Designing a Minibinder for Archaeal Ribosomal Protein eL18

The target is eL18, a protein of the large ribosomal subunit in archaea. Its binding site spans two helical stretches and neighbouring loops, where nonpolar side chains lie among many charged ones. All structures and binding effects described here come from computation, and none has been measured in a laboratory.

Target sequence: MKRIRKTDPSLVILIEDLKRESRDGGTAIWRDIARRLEKPKRNWAEVNISRLERYADDGDTIIVPGKVLGAGNLSKKLTVAAYRFSESAREMIEKAGGRNLTIEELVEENPSGSGVRIMR

Starting binder, 72 residues with two helices facing the site: HIYISDEEFEYYVELYRRELSELSQSRHAFERNFPGASEEEKEEFRQARIQARREAHQAFQGIWRVYQEQNQ

The predicted pose of the binder on its target:
């Protein structure tokens, strides 16, 4: 008998909460992130450290609606929120003096989404 | 020992949803009732809410893992 695989309910709840935050705050960013996470995971963002180094500005707050991967080197101090980080990506961001956040943690810190840049 | 019925699993999902809703309400209540809080006070309450979210998520992920494994 084929195994039935259900979507992780915590992802469903994250999406619901992002839409609610967008409605409550009157901002579009959390709804945009929610819609990106509603897509099949194969269509989610996968952003390497090298892309952060190339395109982010030092001190930026970045949200990735998907995964951050550890290819490359990072010298910039960034606050990065993502659904997932590879272990090497997490370490590189910390070594550069930055922070790794879950998407929920970023909403806690910055409910309005002011100054947050989306990278894909 | 570790069987979670579909009904129990849905209960745990709703419990987790409620826990997160309560944390969001706690943030809104703090913002409403303490608009003049210092940056240190704001950070302390924020970190407490973040820690509570991590604990709730970790507990739920344990349940999700068991539920997935039993349905192989």
């Amino acid at each position: 008998m084929k195994r039935i695989r259900k979507t992780d309910p915590s992802l469903v709840i994250l999406i619901e909460d992002l839409k609610r935050e967008s409605r409550d705050g009157g901002t579009a960013i959390w709804r945009d992130i929610a819609r990106r996470l509603e897509k099949p995971k194969r269509n989610w963002a996968e952003v390497n450290i090298s892309r952060l180094e190339r395109y982010a500005d030092d001190g930026d707050t970045i949200i990735v609606p998907g995964k951050v991967l550890g290819a490359g080197n990072l010298s910039k101090k960034l606050t990065v929120a993502a659904y997932r980080f590879s272990e090497s990506a997490r370490e590189m961001i910390e070594k550069a003096g930055g922070r790794n956040l879950t998407i929920e943690e970023l909403v806690e810190e910055n409910p309005s989404g002011s100054g947050v840049r989306i990278m894909r | 020992h570790i069987y979670i019925s579909d009904e129990e699993f849905e209960y745990y999902v709703e419990l987790y949803r409620r826990e997160l809703s309560e944390l969001s309400q706690s943030r809104h209540a703090f913002e409403r009732n303490f608009p003049g809080a210092s940056e240190e006070e704001k950070e302390e309450f924020r970190q407490a809410r973040i820690q509570a979210r991590r604990e709730a998520h970790q507990a739920f992920q344990g349940i999700w893992r068991v539920y997935q494994e039993q349905n192989q």

Round 1. What's the verdict on Asp6Glu + Ser24Ile? Both positions lie in binder helix 1, where Asp6 has no lasting target contact and Ser24 grazes target Glu21.

Prediction: Favourable, with improved binding. Ile24 rests against target Asp17 and Arg20, while Glu6 only brushes target Lys2. Binder Ser21 gains a hydrogen bond to target Arg20, though binder Arg53 stops packing against target Glu108. Isoleucine plausibly covers the carbon portions of the charged side chains, but this round cannot separate the substitutions. Both enter the running best.

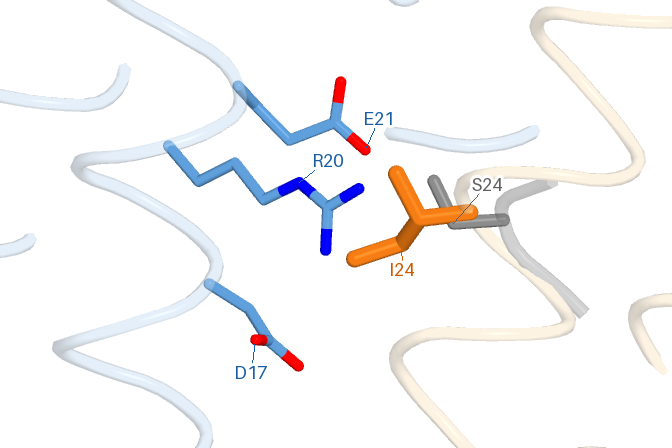
Ser24Ile is shown with the old side chain gray, the new one orange, and target Asp17, Arg20 and Glu21 blue. In every panel, a dashed line is a polar contact in that particular model; the discussion ignores those that don't recur across predictions.

Round 2. True or false: Ser21Met + Arg49Leu binds less tightly than the running best. Binder Ser21 hydrogen-bonds to target Arg20, and Arg49, in helix 2, forms a salt bridge with target Glu108.

Prediction: True, it binds far less tightly, and the pair is dropped. Each new side chain lies against the same partner as before, but without the polar bond, and binder Ile24 loses target Asp17. Nonpolar contact seems a poor replacement for one or both bonds.

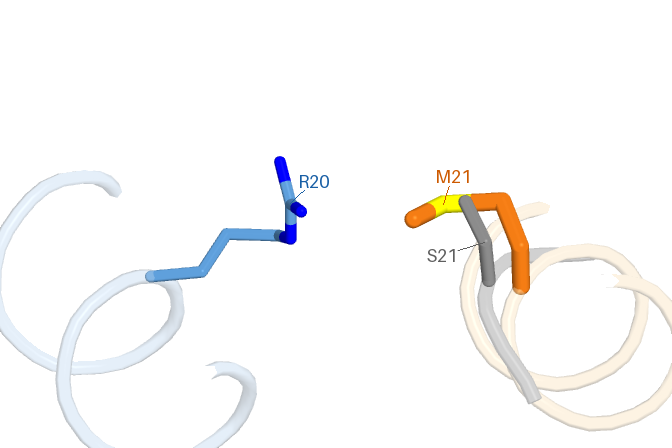
Ser21Met is shown beside target Arg20.

Round 3. Is binding lost with Ile50His? Ile50, in binder helix 2, sits against target Glu105 and Glu108.

Prediction: Yes, binding declines, so Ile50 stays. His50 keeps both contacts and adds hydrogen bonds to target Glu108 and Glu109. However, binder Ser21, Ile24 and Arg27 lose their respective links to target Arg20, Asp17 and Glu21. Accommodating the ring may shift the binder at the expense of helix 1.

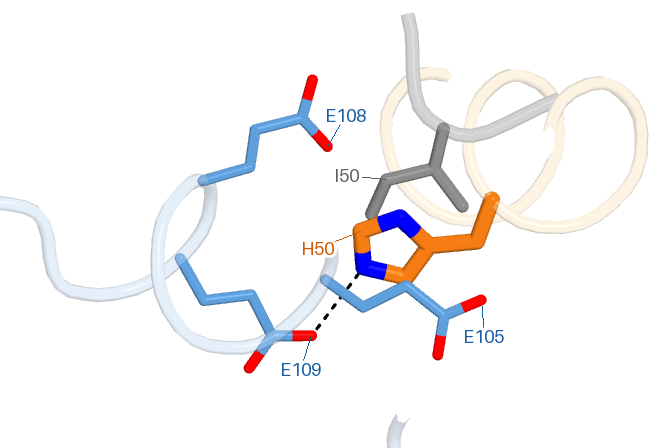
Ile50His is shown with target Glu105, Glu108 and Glu109.

Round 4. Ser21Tyr + Arg27Met: keep or toss? Binder Ser21 bonds to target Arg20, while Arg27, also in helix 1, forms salt bridges with target Glu21 and Glu108 and leans on Pro111.

Prediction: Toss; binding worsens greatly. Tyr21 finds no stable partner, Met27 merely lies against target Glu108, and binder Arg46 loses contact with that glutamate. Removing a positive charge between acidic residues is a likely cost, although the bulky tyrosine could also contribute.

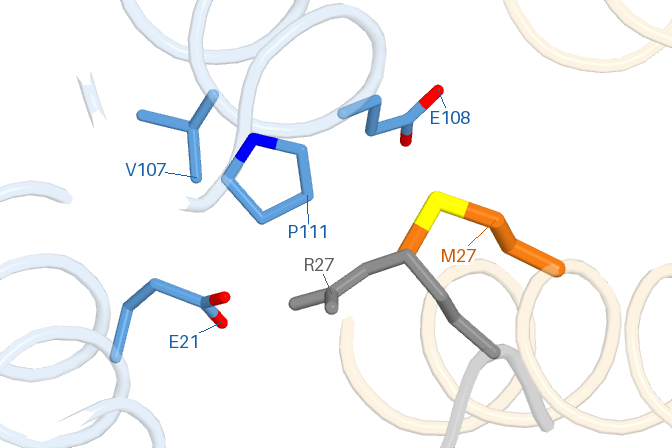
Arg27Met is shown with target Glu21, Val107, Glu108 and Pro111.

Round 5. If we introduce Arg17Met, should we expect the binder to improve? Arg17, in helix 1, lies along target Ile13 and forms a salt bridge with target Glu16.

Prediction: No, expect a steep decline, so Arg17 stays. The variant cannot be placed reliably on the target, leaving its contacts unknown. Methionine offers length without charge, which suggests that the salt bridge helps position the binder.

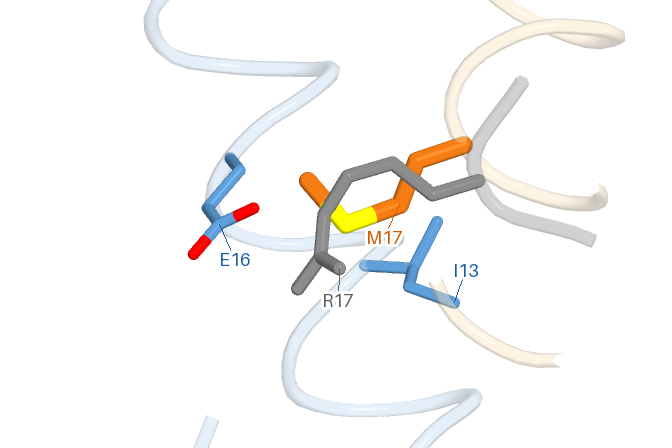
Arg17Met is shown with target Ile13 and Glu16.

Round 6. Is it true that Arg49Ala would leave binding unaffected? Binder Arg49 pairs its charge with target Glu108.

Prediction: No, binding would drop, and Arg49 is retained. Ala49 still touches Glu108 but cannot form a salt bridge, and binder Arg46 loses its contact there. Both uncharged replacements at position 49 accompany predicted losses, pointing to a role for the charge.

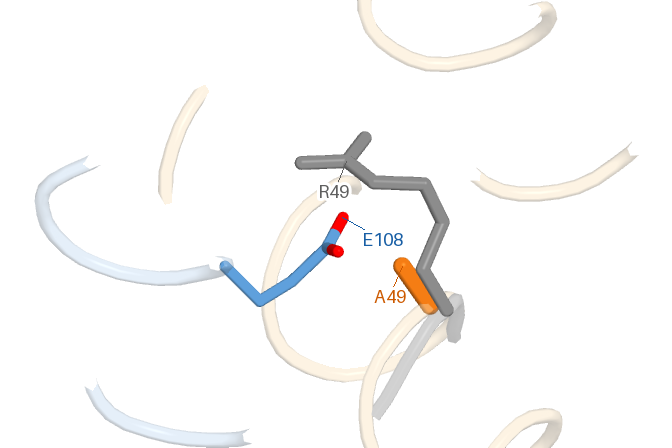
Arg49Ala is shown beside target Glu108.

Round 7. What's the verdict on Arg17Met + Arg27Lys? Binder Arg17 engages target Ile13 and Glu16, and binder Arg27 reaches target Glu21, Glu108 and Pro111.

Prediction: Unfavourable, with much weaker binding, so neither is kept. Met17 retains only Ile13, and Lys27, though positive, just skims Glu108 and Pro111. Binder Ser21 loses its hydrogen bond, and binder Ile24 parts from target Asp17. Since Arg17Met alone brings a large predicted loss, the lysine's share is unclear.

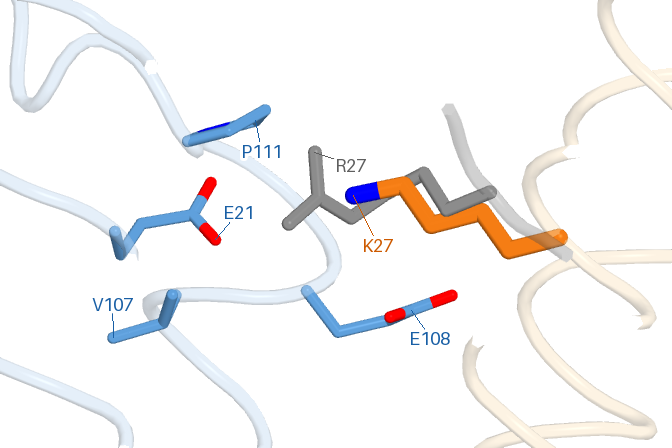
Arg27Lys is shown with target Glu21, Val107, Glu108 and Pro111.

Round 8. True or false: Tyr16Asp + Trp64Met binds less tightly than the running best. Tyr16, in binder helix 1, covers target Ser10 and Ile13. Trp64, in helix 2, lies across target Arg5, Thr7, Asp8 and Pro9.

Prediction: True, by a wide margin, and both aromatics stay. No dependable bound arrangement emerges. Broad rings probably cover this surface better than smaller side chains can, but the blame cannot be divided between the substitutions.

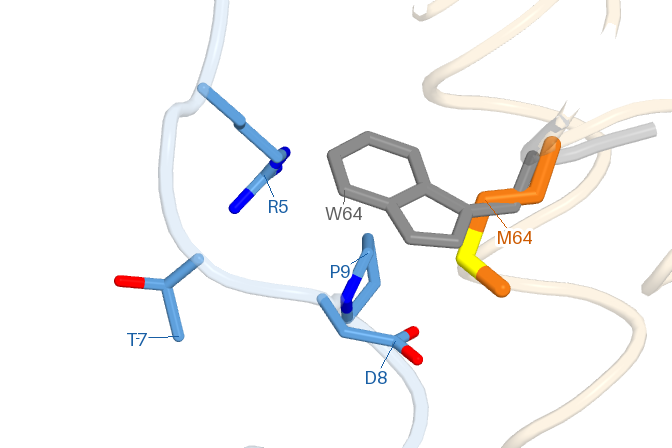
Trp64Met is shown with target Arg5, Thr7, Asp8 and Pro9, the variant overlaid on the earlier design's pose.

Round 9. Is binding lost with Arg46Lys? Arg46, in binder helix 2, rests against target Glu108 and Glu109.

Prediction: Yes, binding declines, and the substitution is discarded. Lys46 keeps only Glu109, while binder Ser21 and Ile24 lose their respective links to target Arg20 and Asp17. With the charge conserved, a change in how the binder sits may be responsible.

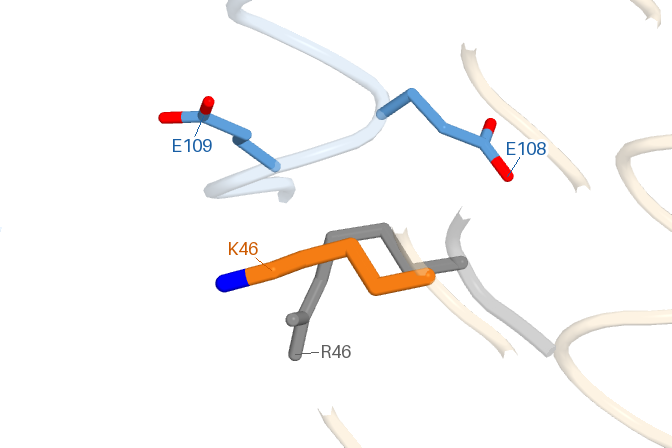
Arg46Lys is shown with target Glu108 and Glu109.

Round 10. Gln25Tyr: keep or toss, binding-wise? Gln25, in binder helix 1, makes glancing contact with target Arg20.

Prediction: Either, as binding is about the same; the running best keeps Gln25. Tyr25 also scarcely reaches Arg20. Binder Arg49 and Arg53 gain packing against target Glu108 while binder Arg27 loses its salt bridge there, changes that may offset one another.

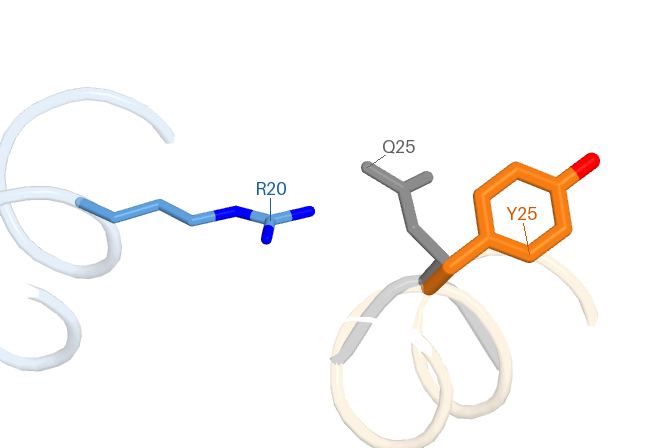
Gln25Tyr is shown beside target Arg20.

Round 11. If we introduce Leu20Met, should we expect the binder to improve? Leu20, in helix 1, lightly touches target Ile13 and Asp17.

Prediction: Yes, improvement is expected, and Met20 joins the running best. It settles against target Ile13, probably because its flexible, unbranched chain reaches a nonpolar surface that leucine only skims. The contacts around target Glu108 rearrange just as in round 10, so the new packing is the likelier source of the gain.

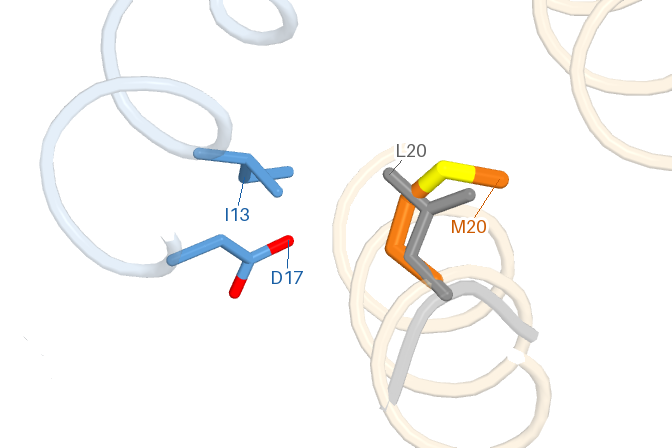
Leu20Met is shown with target Ile13 and Asp17.

Round 12. Is it true that Arg46His would leave binding unaffected? Binder Arg46 still lies against target Glu108 and Glu109.

Prediction: Yes, essentially unaffected, and Arg46 remains. His46 holds both contacts, and binder Phe9 picks up target Arg5. A full positive charge appears unnecessary at position 46.

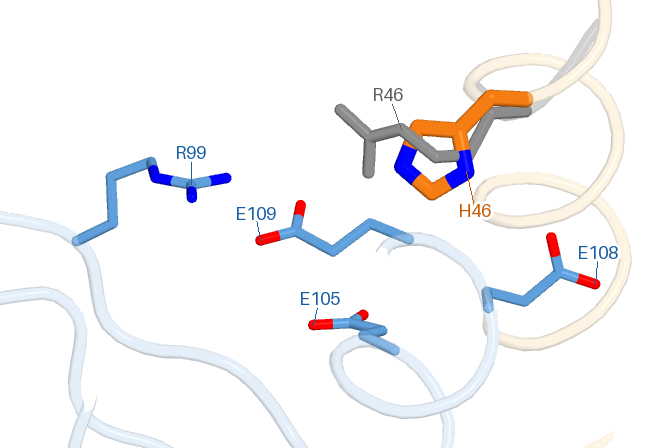
Arg46His is shown with target Arg99, Glu105, Glu108 and Glu109.

Round 13. What's the verdict on Glu6Asp? This restores the starting residue at a binder position that now has no persistent target contact.

Prediction: Neutral. Binding is unchanged, and Glu6 stays. Asp6 likewise finds no partner, suggesting that Ser24Ile supplies the predicted gain in round 1.

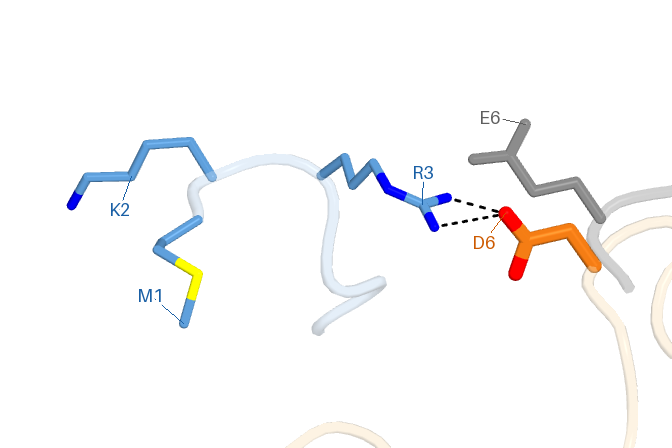
Glu6Asp is shown with target Met1, Lys2 and Arg3.

Round 14. True or false: Asn71Ala binds less tightly than the running best. Asn71, at the end of binder helix 2, has no regular partner on the target.

Prediction: False; binding is roughly equal, and Asn71 is retained. Ala71 only brushes target Ile4, so the position seems peripheral.

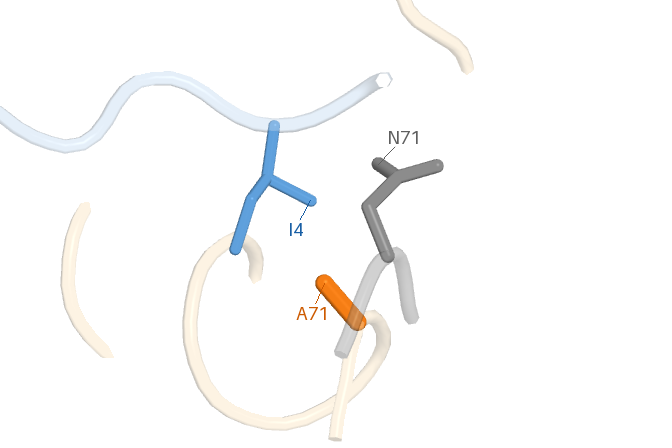
Asn71Ala is shown beside target Ile4.

Round 15. Is binding lost with Arg46Asp? Binder Arg46 contacts target Glu108 and Glu109.

Prediction: No, it's preserved, though the substitution is not carried forward. Asp46 gives up the packing and puts a negative charge near Glu108, which would ordinarily be repulsive. The contacts do not explain why aspartate is tolerated when lysine, tried before Met20 is present, is not.

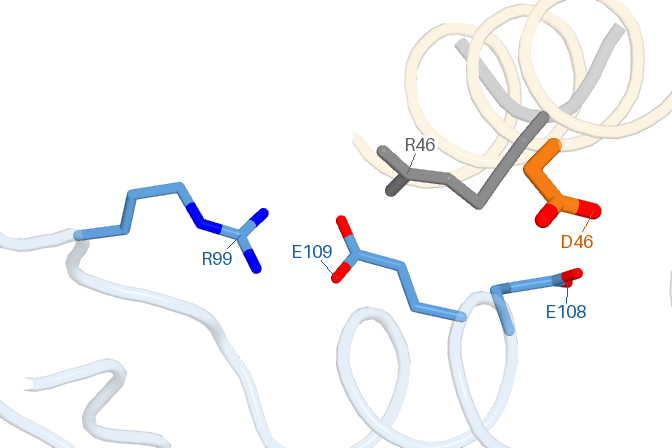
Arg46Asp is shown with target Arg99, Glu108 and Glu109.

Round 16. His28Trp: keep or toss? His28, in binder helix 1, just reaches target Asp24.

Prediction: Either, since binding hardly changes; the running best keeps His28. Trp28 lies more fully against Asp24, and binder Phe9 gains target Arg5. A large ring beside an acidic side chain at the rim probably earns little.

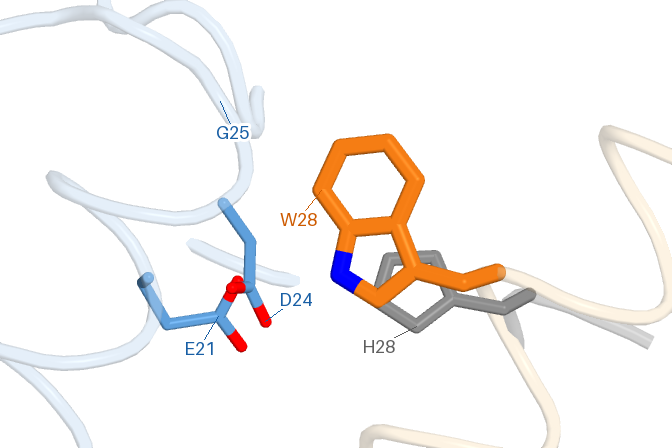
His28Trp is shown with target Glu21, Asp24 and Gly25.

Round 17. If we introduce Phe60Pro + Trp64Tyr, should we expect the binder to improve? In helix 2, Phe60 covers target Pro9 and Ser10, and Trp64 spans target Arg5 through Pro9.

Prediction: No, expect a large decline, and the pair is rejected. The variant's position on the target is too uncertain to assign contacts. Proline removes an aromatic ring and tends to break helices, while tyrosine offers less surface than tryptophan; either or both could be responsible.

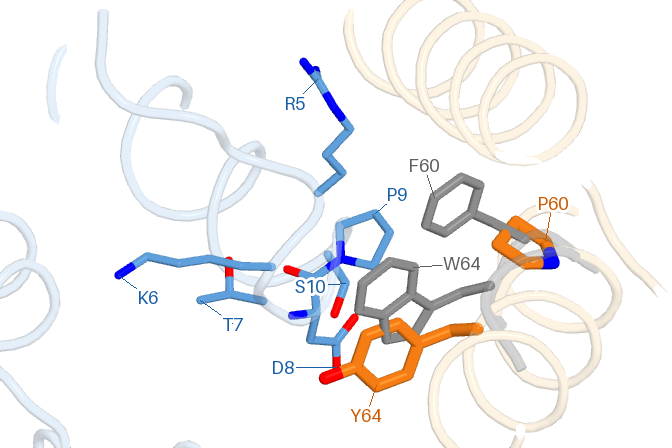
Phe60Pro + Trp64Tyr is shown with target Arg5 through Ser10.

The overall best design comes from round 11 and carries Asp6Glu + Leu20Met + Ser24Ile. It is predicted to bind far better than the starting binder, with a confidently modelled interface.

Final sequence: HIYISEEEFEYYVELYRREMSELIQSRHAFERNFPGASEEEKEEFRQARIQARREAHQAFQGIWRVYQEQNQ

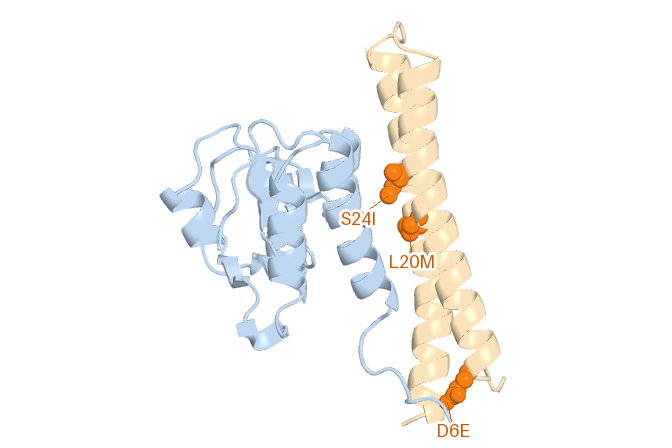
The final complex is shown with the target pale blue, the binder pale orange, and side chains that differ from the start as orange spheres.

Against this target, the predictions favour nonpolar coverage of target Pro9, Ser10, Ile13 and the preceding loop. Binder Phe9, Val13, Tyr16, Phe60 and Trp64 supply it, with Gln61 hydrogen-bonding to target Asp8 and Ser10. The predicted gains come with extending that coverage along helix 1: a flexible methionine at binder position 20 and a branched isoleucine at 24, beside a small, polar Ser21.

For the target's glutamates, the predictions favour long, positive side chains. Binder Arg17 pairs with target Glu16 and binder Arg49 with target Glu108, each supported by a single substitution. Binder Arg27 pairs with target Glu21, although its evidence comes only from double substitutions. Binder Arg53 and Arg54 add untested salt bridges to target Glu108 and Glu105, and isoleucine suits binder position 50 better than histidine. The changes tried at binder positions 6, 25, 28 and 71 make little predicted difference, while 46 accepts histidine or aspartate but fares worse with lysine. The predictions argue against neutralising the bridging arginines, replacing the aromatics in pairs, placing proline within a helix, or adding local hydrogen bonds at the cost of contacts elsewhere.